# Mutating a minibinder against an NTF2 family protein

A phenylalanine on a helix near the C-terminus marks this site on the target, a nuclear transport factor 2 family protein from Actinomycetes. A 69-residue minibinder meets the site with two helices and a loop. All structures and outcomes here reflect a prediction model's reading of the interface, not experiments.

Target: MREDSLPVIEIPTSEGVDRAAALARRWLPAFLAGRRADDDVYAAGVSTWHNIGEREAEIEQTPSRTRQEQAGADLRVEDVRVKVFDGGWVLQSVAVGTNADGAPVRIPSCLVVTLREGKIARFEEYADSRATERLFGAR

Starting binder: MKKYKPIEINKEAFKAFGKYYDKFKENPKSLTKEELEFLLAFAEQDKNFPIPLSKDQIKEMEKLFKELQ

That phenylalanine is the target's Phe136. Mutations are always in the binder, and each mutant is built from and compared with the best design so far.

## Phenylalanine in place of Pro50

Problem: What does phenylalanine do at this loop position?

Solution: It is expected to hurt. Proline nestles against target His50, Ile52 and Thr132, whereas phenylalanine only grazes Arg67, Thr132 and Phe136. Binder Asn48 also loses its hydrogen bond to target Thr48. The compact proline probably fits better.

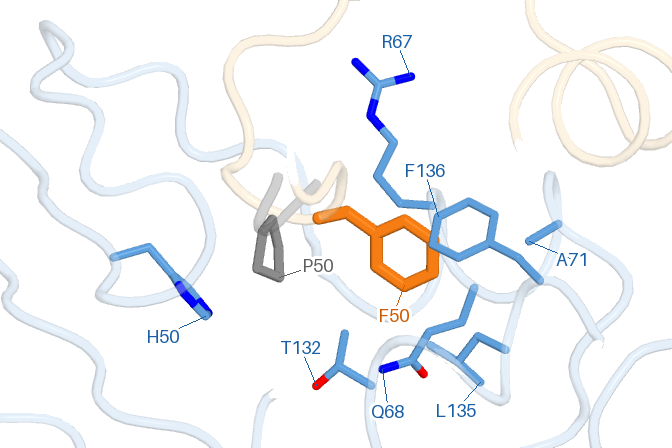
Phenylalanine (orange) in place of Pro50 (gray), with target residues including His50, Thr132 and Phe136 in blue. These views use one predicted model apiece and draw its polar contacts as dashes; a bond that most other predictions lack is treated as absent in the text.

## Alanine in place of Phe17

Problem: How does alanine fare here in the first helix?

Solution: It underperforms in silico. Phe17 rests against target Phe136, and with alanine the binder cannot be placed reliably. A methyl group presumably leaves a gap.

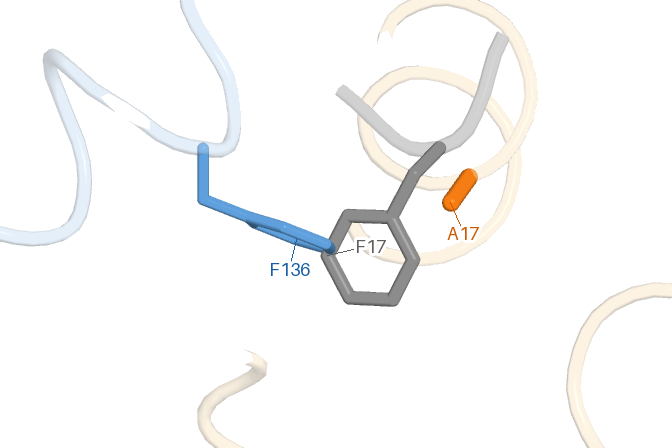
Alanine in place of Phe17, with target Phe136.

## Glutamate in place of Asp46

Problem: What follows from lengthening this acidic loop residue?

Solution: The mutant is superior by the score and is carried forward. Aspartate's salt bridge with target Arg67 gives way to a backbone hydrogen bond to target Arg55. Binder Ala43 gains a similar bond as Ile51 loses one, and binder Asn48 trades its bond to target Thr48 for one to the Glu60 backbone. The benefit may come from this loop rearrangement.

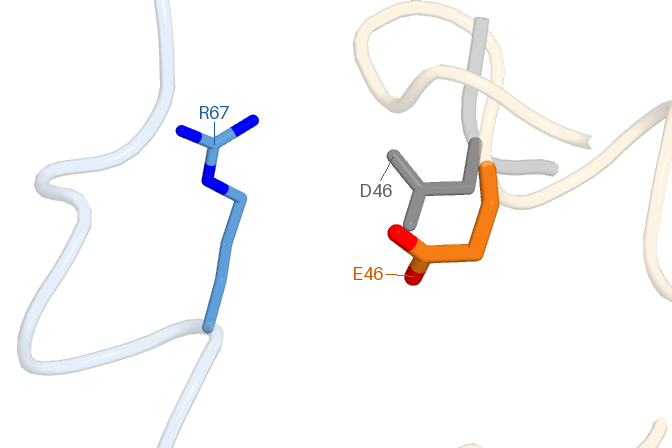
Glutamate in place of Asp46, with target Arg67.

## Histidine in place of Glu46

Problem: How does histidine compare at the same position?

Solution: It is predicted to boost binding and is kept. Histidine loses the backbone bond and merely brushes target Arg55 and Glu69, which hardly explains the gain. The binder shifts, however: its Lys11 moves a backbone bond from target Gln70 to Gly72 and forms a salt bridge with Asp74.

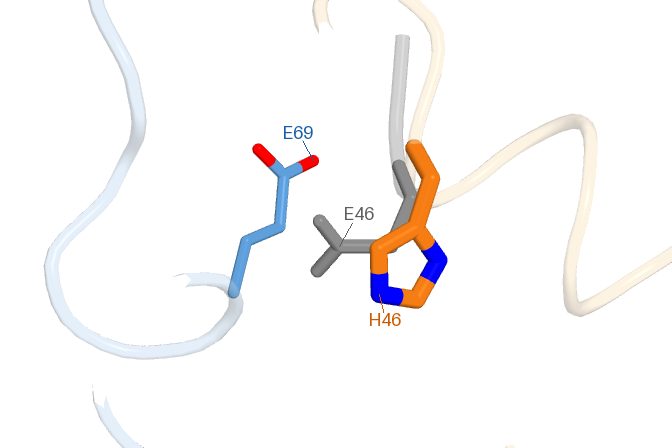
Histidine in place of Glu46, with target Glu69 and the old binder laid onto the new pose.

## Leucines in place of Phe17 and Asp22

Problem: What do these two first-helix mutations do together?

Solution: They are expected to hurt badly. Leu17 still touches target Phe136, while Leu22 exchanges a salt bridge with target Arg139 for contact with Gly137 and Ala138. The binder shifts, parting its Lys11 from target Asp74. Losing either the ring or the charge could be responsible.

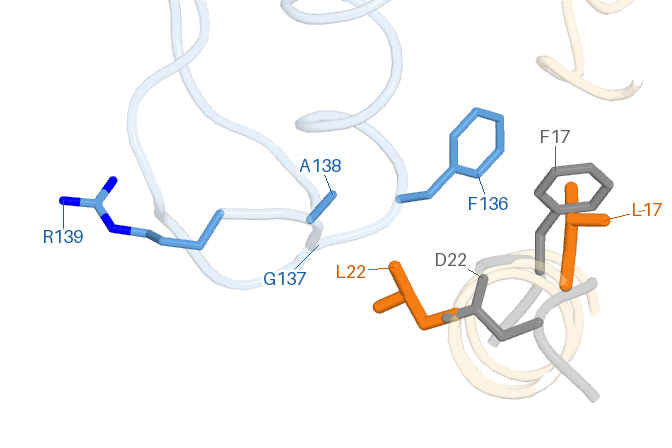
Leucines in place of Phe17 and Asp22, with target Phe136, Ala138 and Arg139.

## Alanine in place of Asn48, tyrosine in place of Ile51

Problem: How does this pair of loop mutations fare?

Solution: It is far inferior by the score. Ala48 gives up asparagine's contacts with target Thr48, Ile59 and the Pro63 backbone for His50 and Glu60. Tyr51 retains target Phe136 and adds hydrogen bonds to Arg55. The pose moves, and neither mutation can be blamed separately.

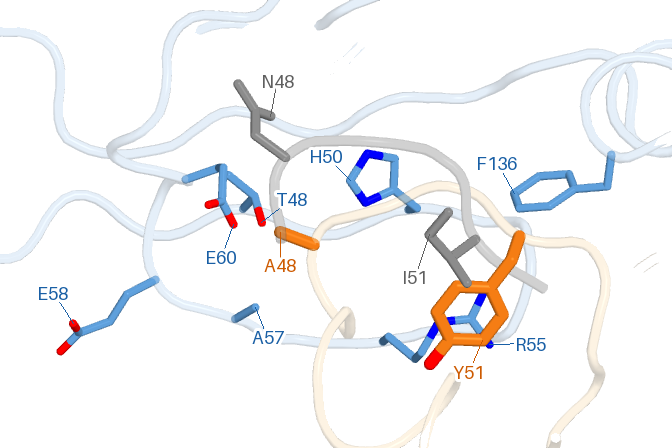
Alanine in place of Asn48 and tyrosine in place of Ile51, with target Thr48, Arg55 and Phe136.

## Tryptophan in place of Phe49

Problem: What does a larger aromatic ring do in the loop?

Solution: It is predicted to diminish binding. Phenylalanine touches target Leu135 and makes a backbone bond to His50, whereas tryptophan lies against Arg67 and Ala71 in a shifted pose. The new contacts apparently fail to repay the losses in this loop.

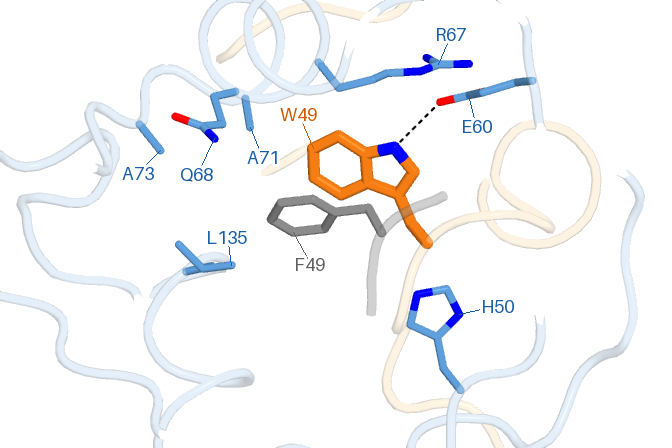
Tryptophan in place of Phe49, with target His50, Arg67, Ala71 and Leu135.

## Tyrosine in place of Phe24

Problem: What is the effect of one added hydroxyl in the first helix?

Solution: The mutant underperforms greatly in silico. Neither residue touches the target consistently, so direct contacts offer no explanation. The pose shifts, perhaps because the hydroxyl disturbs the binder's own packing.

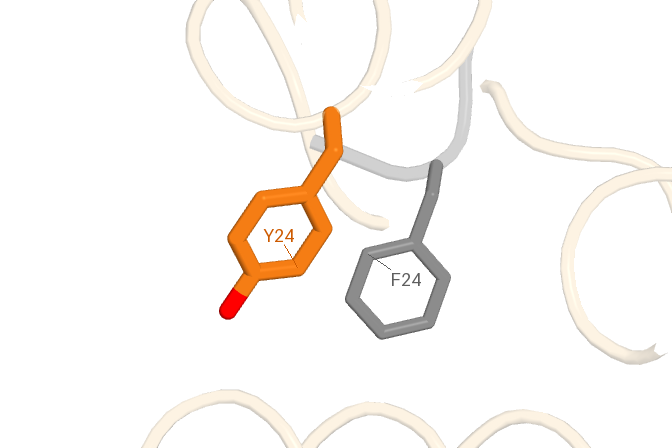
Tyrosine in place of Phe24, with no target residue close enough to draw.

## Alanine in place of Pro52

Problem: How does the loop respond to alanine here?

Solution: Predicted binding is sharply diminished. Proline sits against target Ile52 and Phe136, and without it no dependable placement emerges. Its ring probably supplies both a snug surface and a restrained backbone.

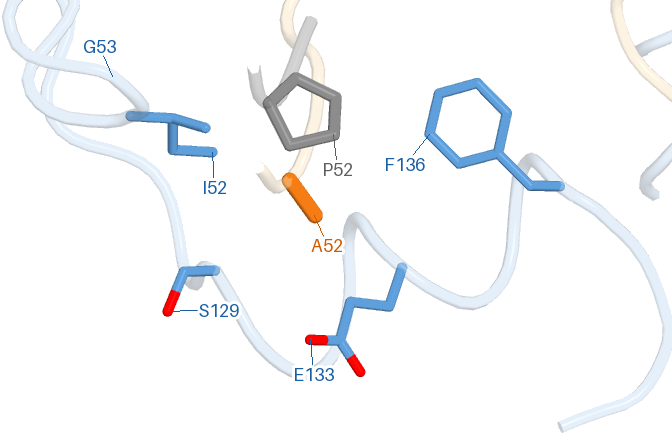
Alanine in place of Pro52, with target Ile52, Glu133 and Phe136.

## Leucine in place of Phe42

Problem: What does leucine do here in the second helix?

Solution: It is expected to hurt severely. Phe42 reaches target Phe136, but leucine makes no lasting target contact and the binder moves. Hydrophobicity alone seems insufficient without the ring's reach.

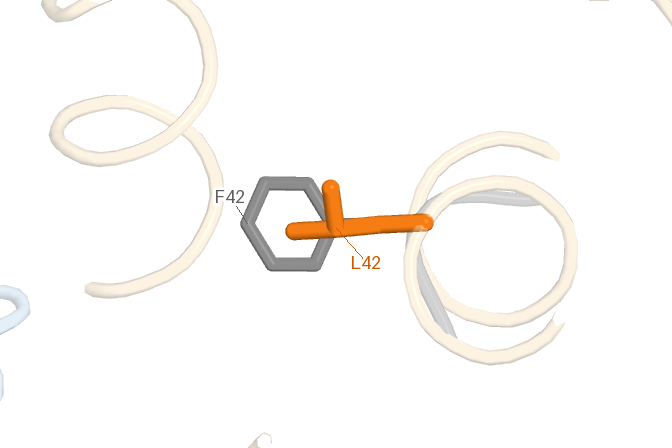
Leucine in place of Phe42, with the old binder laid onto the new pose and no target residue close enough to draw.

## Asparagine in place of Phe42, tyrosine in place of Leu53

Problem: How do these second-helix and loop mutations combine?

Solution: The mutant is much inferior by the score. Originally Phe42 touches target Phe136 and the Leu53 backbone bonds to target Arg55; now the binder's position is uncertain. Losing the ring at 42 is a plausible cause, though tyrosine may contribute.

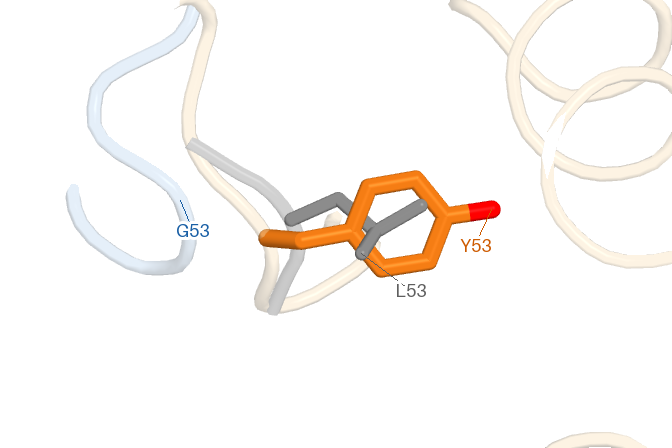
Tyrosine in place of Leu53, with target Gly53 and the mutant laid onto the earlier pose.

## Proline in place of Lys47, tryptophan in place of Phe49

Problem: What happens when these loop mutations come together?

Solution: The mutant outperforms in silico and becomes the best design so far. Lysine only skims the target, while proline settles against target Arg55 and Ala57. Trp49 leaves target His50 and Leu135 for Arg67, Ala71 and, this time, Phe136. Since tryptophan alone is expected to hurt, proline may shape the loop to accommodate it, though proline is untested alone. The pose shifts and binder Lys11 leaves target Asp74, so that salt bridge appears dispensable.

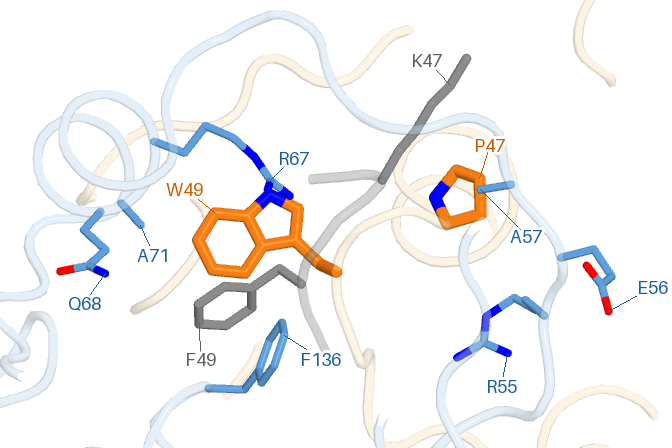
Proline in place of Lys47 and tryptophan in place of Phe49, with target Arg55, Ala57, Arg67 and Phe136.

## Phenylalanines in place of Asp22 and Pro52

Problem: What do new rings in the first helix and loop do?

Solution: They are predicted to diminish binding greatly. Both touch target Phe136, but position 22 loses its bond to the target Arg139 backbone, and position 52 trades target Glu133 for Ile52 and Thr132. Binder Gly18 and Phe42 lose their hold on Phe136, suggesting that the added bulk displaces existing partners.

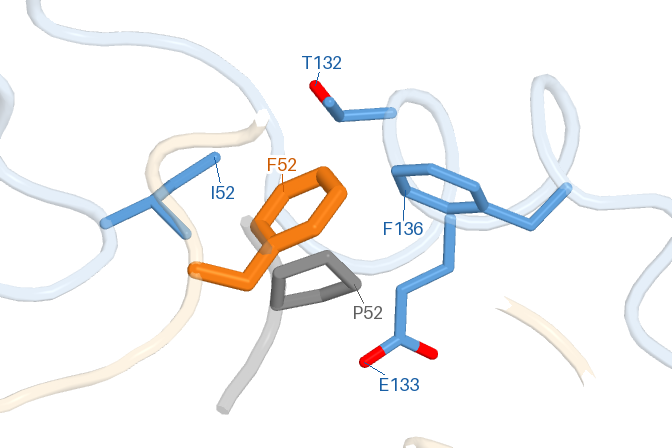
Phenylalanine in place of Pro52, with target Ile52, Thr132, Glu133 and Phe136.

## Phenylalanines in place of Lys11 and Pro50

Problem: How does this first-helix and loop pairing fare?

Solution: It underperforms heavily in silico. Lys11 contacts target Gln70, Gly72 and Ala100, and Pro50 fits among target His50, Ile52, Thr132 and Phe136. The mutant yields no trustworthy arrangement. This agrees with the earlier result at 50 but leaves the role of position 11 unresolved.

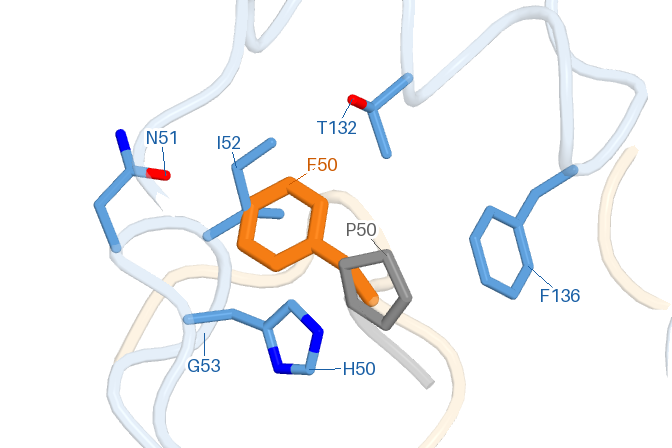
Phenylalanine in place of Pro50, with target His50, Ile52 and Phe136 and the mutant laid onto the earlier pose.

## Leucine in place of Phe14

Problem: What does an aliphatic side chain do at this first-helix position?

Solution: It is inferior by the score. Phenylalanine spans target Ala71 and Phe136, while leucine touches Leu135 and Phe136. The binder shifts, losing the backbone bonds from its Lys11 to target Gln70 and its Gly18 to target Phe136. The ring may hold this helix in register.

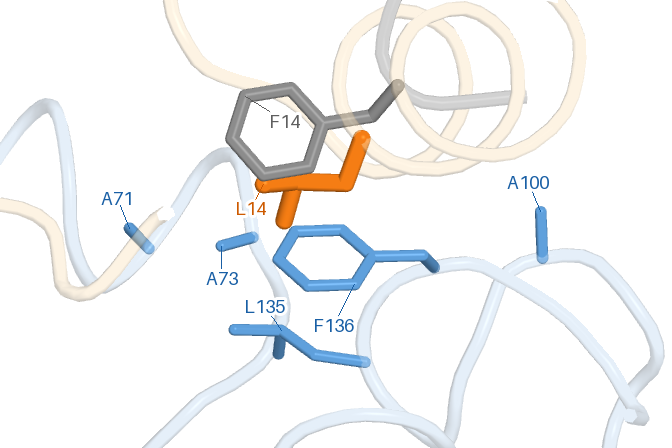
Leucine in place of Phe14, with target Ala71, Leu135 and Phe136.

## Aspartate in place of Asn48

Problem: What follows from turning this loop amide into an acid?

Solution: It is expected to hurt a great deal. Asparagine bonds to target Thr48 and the Glu58 backbone and touches Glu60; aspartate instead meets Ile59 and bonds to Thr62. It lacks the amide's hydrogen bond donor, and nearby glutamates may repel it.

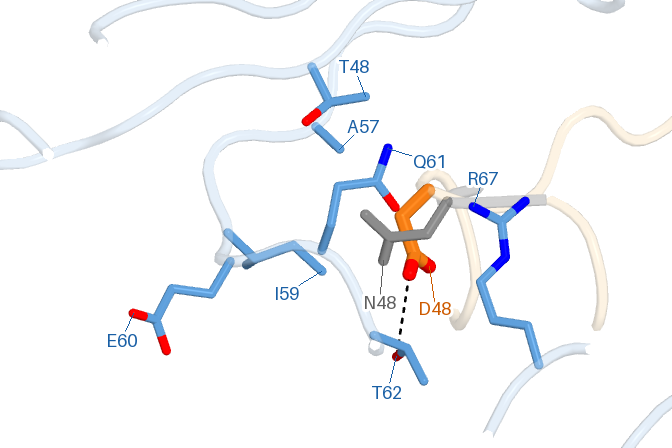
Aspartate in place of Asn48, with target Thr48, Ile59, Glu60 and Thr62.

## Histidine in place of Phe42

Problem: How does a smaller, polar ring fare in the second helix?

Solution: Predicted binding diminishes steeply. Histidine fails to maintain phenylalanine's contact with target Phe136, and binder Gly18 loses its backbone bond there. Together with the leucine and asparagine mutants, this suggests a preference for a large nonpolar ring.

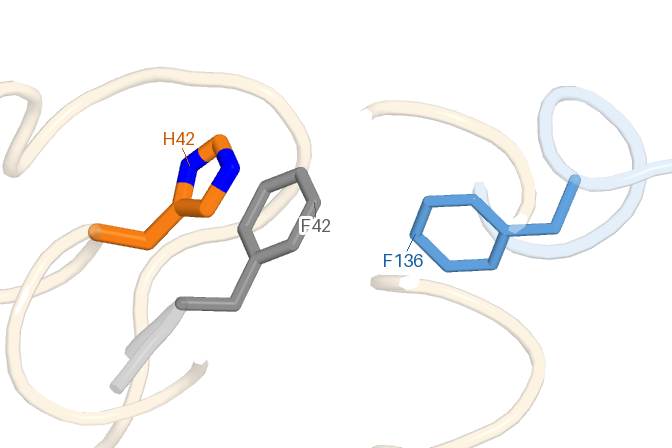
Histidine in place of Phe42, with target Phe136.

## The resulting design

The best design overall has histidine in place of Asp46, proline in place of Lys47 and tryptophan in place of Phe49. It far outperforms the start in silico, and its interface is predicted with confidence.

Final binder: MKKYKPIEINKEAFKAFGKYYDKFKENPKSLTKEELEFLLAFAEQHPNWPIPLSKDQIKEMEKLFKELQ

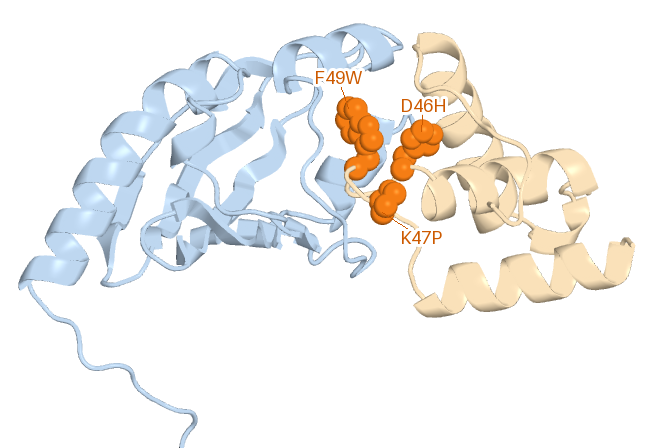
The final complex, with the target pale blue, the binder pale orange and the changed side chains as orange spheres.

## What this target wants

The predictions favor surrounding target Phe136 with phenylalanines at binder positions 14, 17 and 42 and compact prolines at 50 and 52. In the loop they prefer histidine at 46, a neutral amide at 48, and tryptophan at 49 when paired with proline at 47. Polar contacts line the rim: binder Tyr21 and Lys25 with target Glu133, binder Asp22 with target Arg139, and the loop backbone with target Arg55.

They disfavor shrinking those phenylalanines, replacing the prolines at 50 or 52, putting an acid at 48, and adding a hydroxyl to Phe24, even though that residue has no regular contact with the target.